Side chains at a nanobody interface with the tail completion protein

A glutamate stood out on a helix of our target, the tail completion protein: in the starting model, arginines from the binder, a nanobody, gathered around its negative charge. Every structure and outcome described here was predicted by computation, and none was measured in an experiment.

The target sequence: MAVPNYTDLFNEGYDDLVAKLSTVVGLQVNNDPRNISPPSVFVNIDSIDGYNYNVAKLNFTLQIITLGPGNLDAQKSLLNILAQIYALNIGVVSGRPTNLDIGGSTLPAYELSVSTVVQTA

The starting nanobody: EVQLVESGGRLVRTGGSLRLSCAASGFTKNIKVMGWFRQAPGKEREVVAAIRVDRDRSWHADSVKGRFTISRDNAKNTVYLQMNSLKPEDTAVYYCAAFEYNGNGGSYTPYWGQGTQVTVSS

The two are predicted to dock like this:
């Protein structure tokens, strides 16, 4: 009986999500807070729920940094990005506006909760 | 430099089928994702289907799921889009794209083809 490799399972779930997001036109997929070019998304592992020994649910938080409210072009750009993300069928559960503290600055953001199921062979 | 050439776009009737091809040259090992996008008049460009170059894993937009299939020929650096059960709302310019991973900061650089017109008549 093969022992599950949970590192590969979780990394593959993360890598698939990042690959899908990379196809969103006009969105920077970013894992370095020093190199933000809005609109830019951070993909964070929020939590992991186990269903059984070979099935888990990965809960991600996507933080899309924007130019914020009051910028009509930025607002339309955000809506276009959200429509593309929803069309990817990645398991978006909810979304809300928020703010992020990065490098001593508070930046406007839109936060999505995403849940996906991963399974060992 | 990565260059992408689409072919296969034409006029077809509703319910018809069409296969698009995208030949890539200058392909580097840092190209991680390839995909098909479309842009209808007056609308934003949107993803149709994409595939991970390093895995046999693909995904499709909900609007085309079950009707369109992306595939890849490893030997020729060619990506295909098989389009079945075509509808008038599939009318658009279809673009091939490749996404190069920079390695620093997690950014991807897109490369675009010039597009091929698909027109679906009733």

Numbering ran sequentially along each chain, without an antibody scheme. That glutamate was Glu12, and together with the target's Asp16 it faced the binder's CDR2 loop. Further along, the target's Ala19, Ser22 and Thr23 met nonpolar and aromatic side chains, while its Asn31, in a loop, met CDR3. Each variant was compared with the working design, the best one up to that point.

1. We began with A50T in CDR2, where the binder's Ala50 only grazed the target's Thr23. The mutation was predicted to weaken binding greatly, and alanine stayed. The variant could not be placed reliably on the target, so its contacts offered no explanation, though a branched threonine may have been too bulky there.

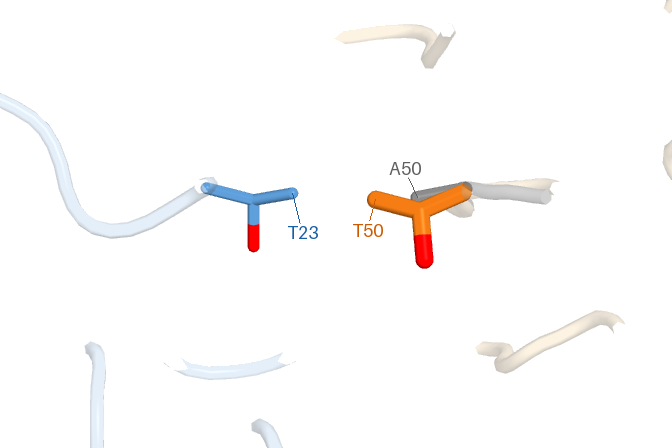
A50T laid onto the earlier design's pose near target Thr23, with the old side chain gray, the new one orange and target residues blue. Dashes in these pictures mark polar contacts in a single prediction; some don't hold up in repeat predictions, and the text doesn't count them.

2. F99Y added a hydroxyl to Phe99 in CDR3, whose ring rested against the target's Ser22 and Thr23. Predicted binding was essentially unchanged, and the mutation was not kept. Tyrosine lay against the same residues, which suggested that the hydroxyl was accommodated but added little.

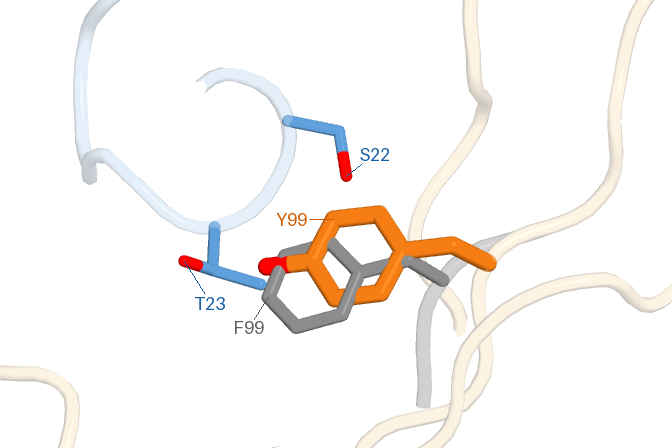
F99Y beside target Ser22 and Thr23.

3. The binder's Trp59, in CDR2, covered the target's Ala19 and Lys20, and W59K exchanged it for lysine. This was expected to hurt badly, so tryptophan remained. No trustworthy arrangement of the complex emerged. A flexible, charged chain probably could not replace the broad ring, particularly beside a target lysine.

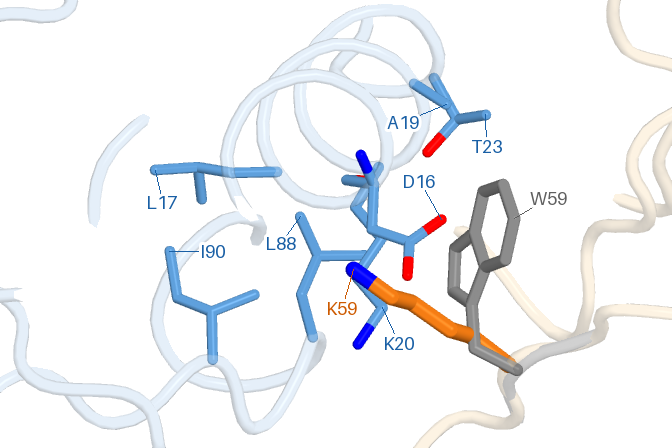
W59K laid onto the earlier design's pose, among target residues including Ala19, Lys20 and Thr23.

4. W59Y put a different aromatic ring in place of the same tryptophan over the target's Ala19 and Lys20. It was predicted to destabilize the complex severely and was set aside. There were no dependable contacts to inspect, but aromatic character alone seemed insufficient; the size and shape of the indole may have mattered.

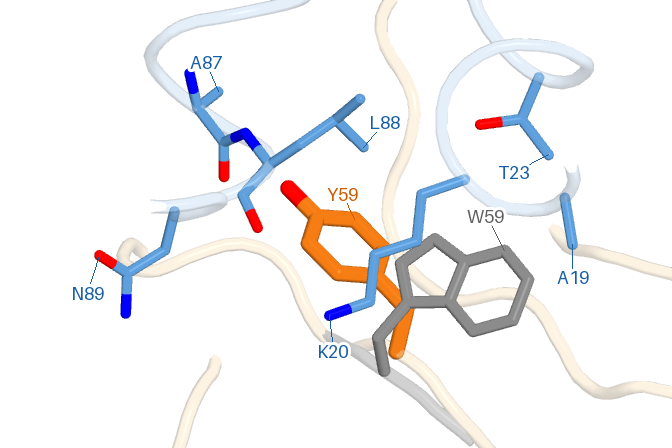
W59Y superimposed on the earlier design's pose, near target Ala19, Lys20, Thr23 and Leu88.

5. In CDR2, R57N replaced an arginine that formed salt bridges with the target's Glu12 and Asp16 and also leaned against Asp16. The change was expected neither to help nor to hurt, and Arg57 stayed. Asparagine hydrogen-bonded to Asp16, while the binder's Trp59 gained contact with the target's Thr23. These contacts may have compensated, or the charge here may have contributed little.

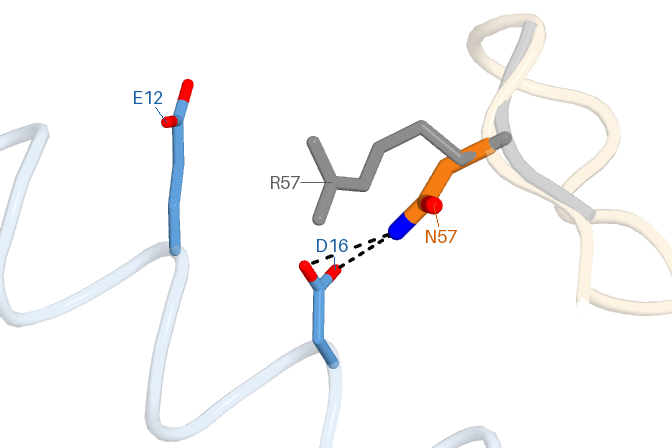
R57N with target Glu12 and Asp16.

6. The binder's Arg52, also in CDR2, paired with the target's Glu12 and Asp16 and lay against its Ala19. R52L made it a leucine. Binding was predicted to diminish sharply, and the variant was dropped. Its position on the target was uncertain, but a short hydrocarbon would presumably have left the acids less well partnered.

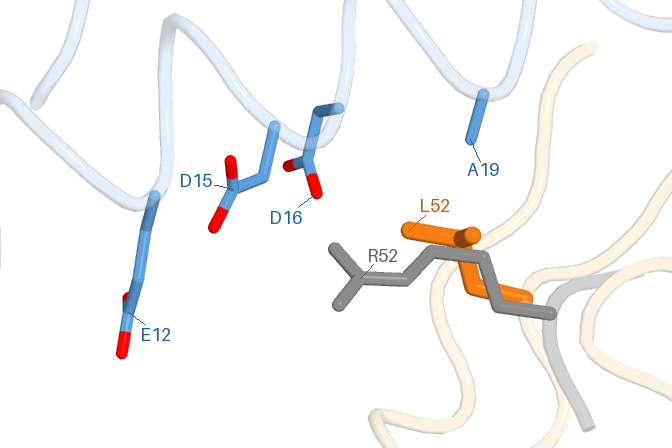
R52L with target Glu12, Asp15, Asp16 and Ala19.

7. G105S gave a side chain to Gly105 in CDR3, which shared a backbone-to-backbone hydrogen bond with the target's Asn31. The mutation was predicted to strengthen binding, and this variant became the working design. Ser105 made a backbone hydrogen bond to the target's Asn35 instead. Elsewhere in CDR3, Tyr101 gained a hydrogen bond to target Asn31, Ser107 settled against target Gln28, and Tyr108 against target Val29. Serine allows fewer backbone shapes than glycine, so it may have favored a loop conformation that fitted this stretch more closely.

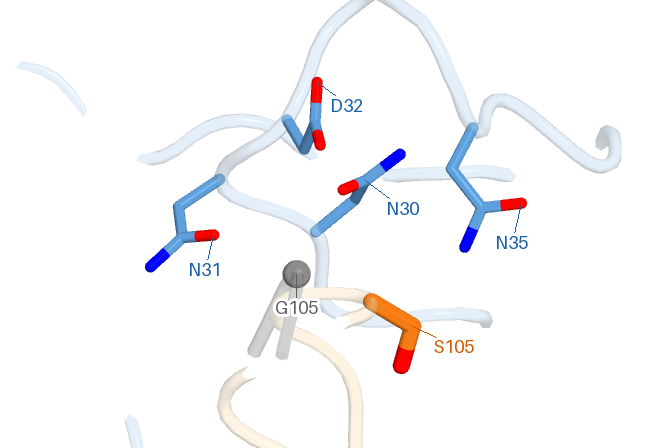
G105S with target Asn30, Asn31, Asp32 and Asn35.

8. With Ser105 in place, R55Q changed the CDR2 arginine that lay against the target's Glu12 and formed a salt bridge with it. This was predicted to weaken binding substantially, so Arg55 was retained. The complex could not be modelled with confidence. Glutamine can donate hydrogen bonds but is neutral, which pointed to the lost charge as a likely cause.

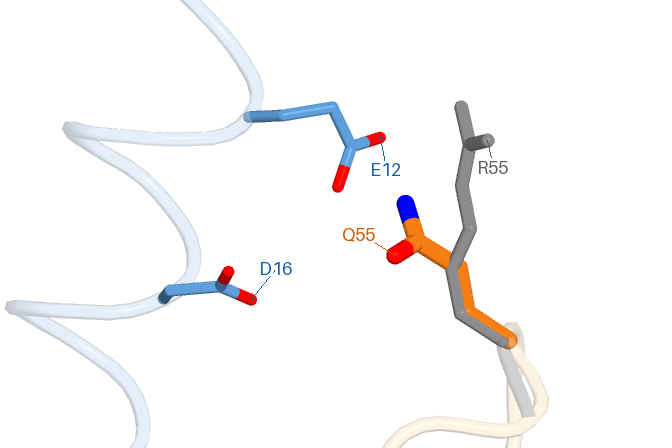
R55Q laid onto the earlier design's pose, with target Glu12 and Asp16.

9. W59E took us back to the binder's tryptophan over the target's Ala19 and Lys20, this time with an acid. The mutation was expected to hurt a great deal and went no further. One might have imagined glutamate pairing with Lys20, but no reliable structure supported that. As with lysine and tyrosine, losing the indole's broad surface was the simplest reading.

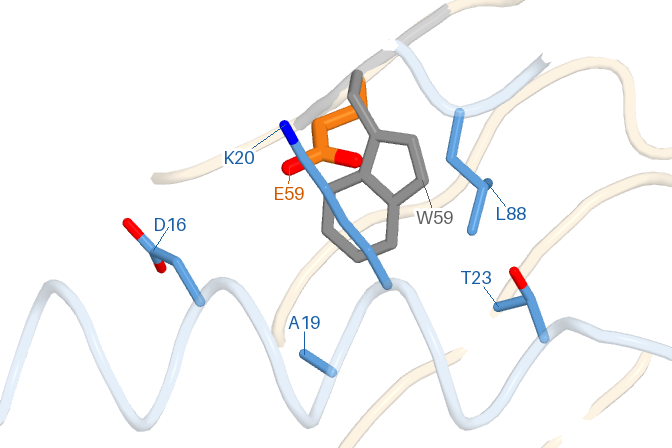
W59E superimposed on the earlier design's pose, near target Asp16, Ala19, Lys20 and Thr23.

10. R52W placed a large ring where the binder's Arg52 had bridged the target's Glu12 and Asp16 and touched Ala19. It was predicted to destabilize the complex greatly, leaving the working design as it was. The new contacts were uncertain, but extra bulk apparently could not make up for the missing salt bridges.

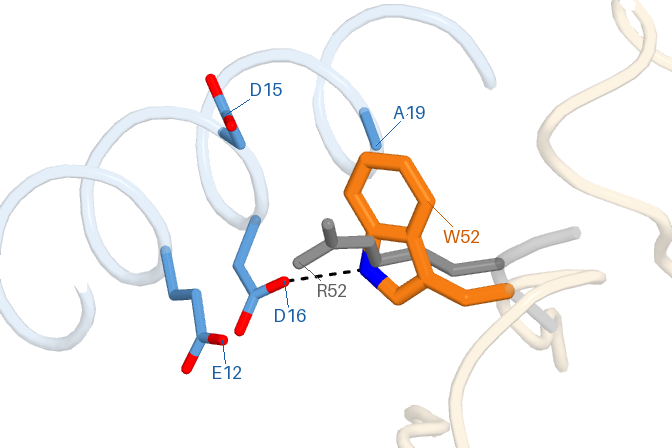
R52W beside target Glu12, Asp15, Asp16 and Ala19.

11. R52K offered lysine in place of that arginine, the partner of the target's Glu12, Asp16 and Ala19. The exchange was predicted to diminish binding steeply and was not adopted. No convincing binding geometry appeared, even with the positive charge preserved. The position probably depended on arginine's longer reach or its flat guanidinium group, which can donate hydrogen bonds in several directions.

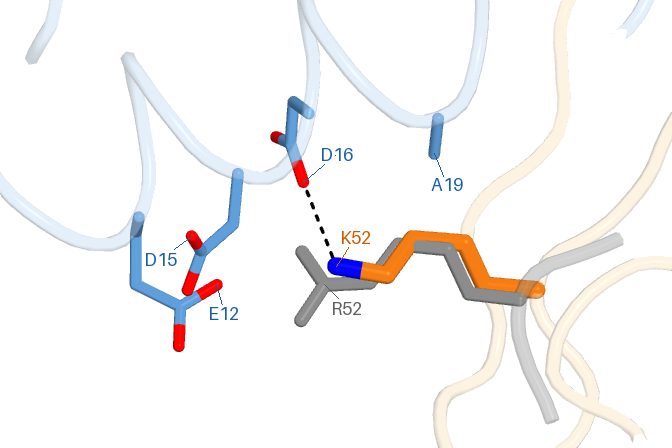
R52K near target Glu12, Asp15, Asp16 and Ala19.

12. R55E reversed the charge of the binder's Arg55, which was salt-bridged to the target's Glu12. Binding was predicted to weaken drastically, and arginine again stayed. The modelled placement was unreliable. Repulsion between the acids was plausible, although the result with neutral glutamine suggested that losing the arginine was damaging enough.

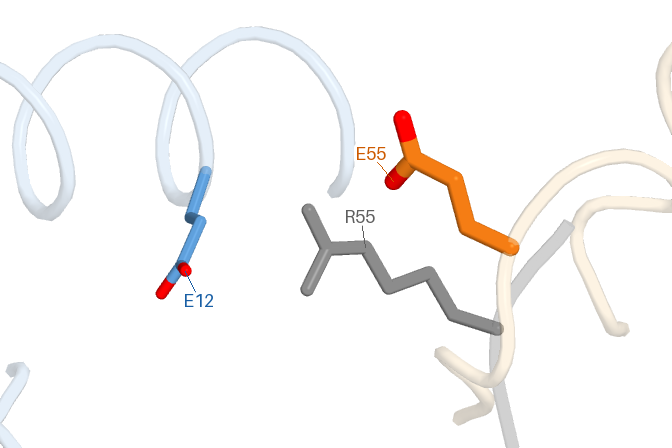
R55E with target Glu12.

13. F99I swapped the CDR3 ring on the target's Ser22 and Thr23 for a branched aliphatic side chain. It was predicted to boost binding, and Ile99 joined Ser105 in the working design. Isoleucine touched the same residues, while the binder's Val47 regained contact with Thr23 and its Trp59 reached that threonine too. The binder's Ser107 traded its packing against target Gln28 for a hydrogen bond. Being smaller than phenylalanine or tyrosine, isoleucine may have let its neighbors close in around the helix.

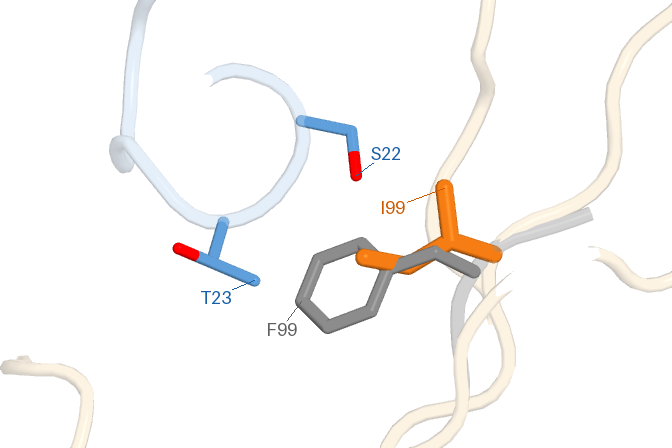
F99I with target Ser22 and Thr23.

14. S107T added a methyl group to Ser107 in CDR3, which by then hydrogen-bonded to the target's Gln28 and Asn30. The predicted stability of the complex stayed about level, and serine was kept. Threonine rested against those residues without the hydrogen bonds, and the binder's Arg52 picked up contact with target Asp15. The packing gained may have roughly balanced the polar contacts lost.

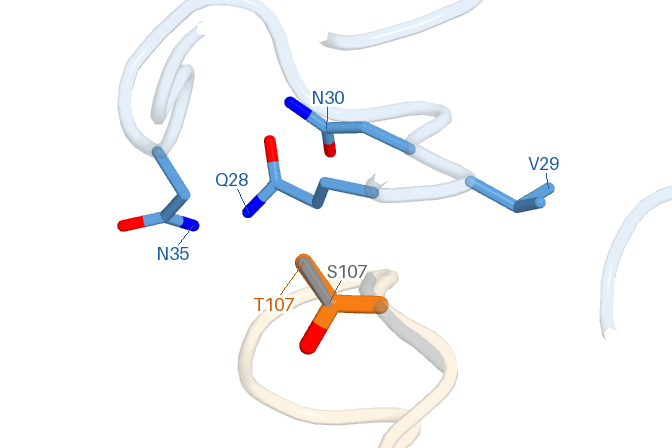
S107T with target Gln28, Val29, Asn30 and Asn35.

15. R52Y brought a ring with a hydroxyl to the binder position where arginine engaged the target's Glu12, Asp16 and Ala19. This was expected to hurt severely, and the mutation was discarded. No dependable complex was obtained. Like leucine, tryptophan and lysine, tyrosine presumably lacked the combination of charge and geometry that suited these acids.

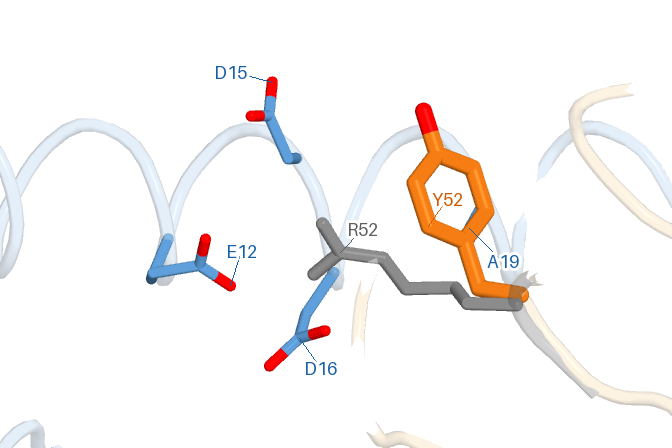
R52Y laid onto the earlier design's pose, with target Glu12, Asp15, Asp16 and Ala19.

The best design overall carried G105S and F99I. It was predicted to bind far better than the starting nanobody, and its interface was modelled with confidence.

Its sequence: EVQLVESGGRLVRTGGSLRLSCAASGFTKNIKVMGWFRQAPGKEREVVAAIRVDRDRSWHADSVKGRFTISRDNAKNTVYLQMNSLKPEDTAVYYCAAIEYNGNSGSYTPYWGQGTQVTVSS

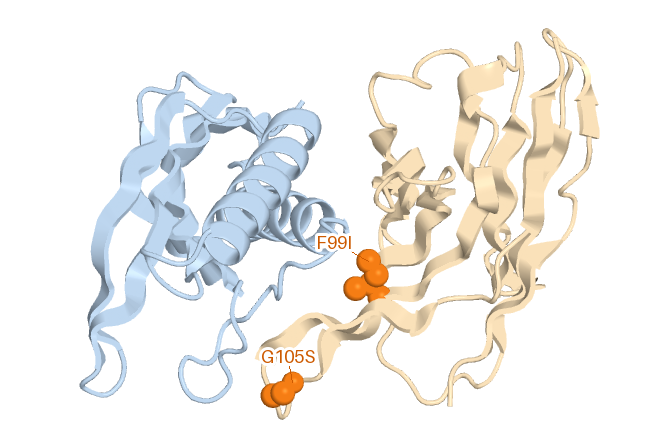
The whole final complex, with the target pale blue, the binder pale orange and the side chains from G105S and F99I as orange spheres.

So what did this target want from a binder? At its acidic Glu12 and Asp16, the predictions favored arginine at binder positions 52 and 55, whereas position 57 also accepted asparagine. Over the target's Ala19 and Lys20 they favored tryptophan at 59. Around its Ser22 and Thr23 they preferred compact nonpolar side chains, alanine at 50 and isoleucine at 99. The binder's Val33, Phe37 and Val47 also lined this helix, but were never varied.

Along the target loop from Gln28 to Asn35, the predictions favored a hydrogen-bonding CDR3, with serine over glycine at 105 and either serine or threonine at 107. They argued against threonine at 50, against exchanging Trp59 for a smaller ring or a charged chain, against neutralizing or reversing the charge at 55, and against treating lysine as a substitute for Arg52.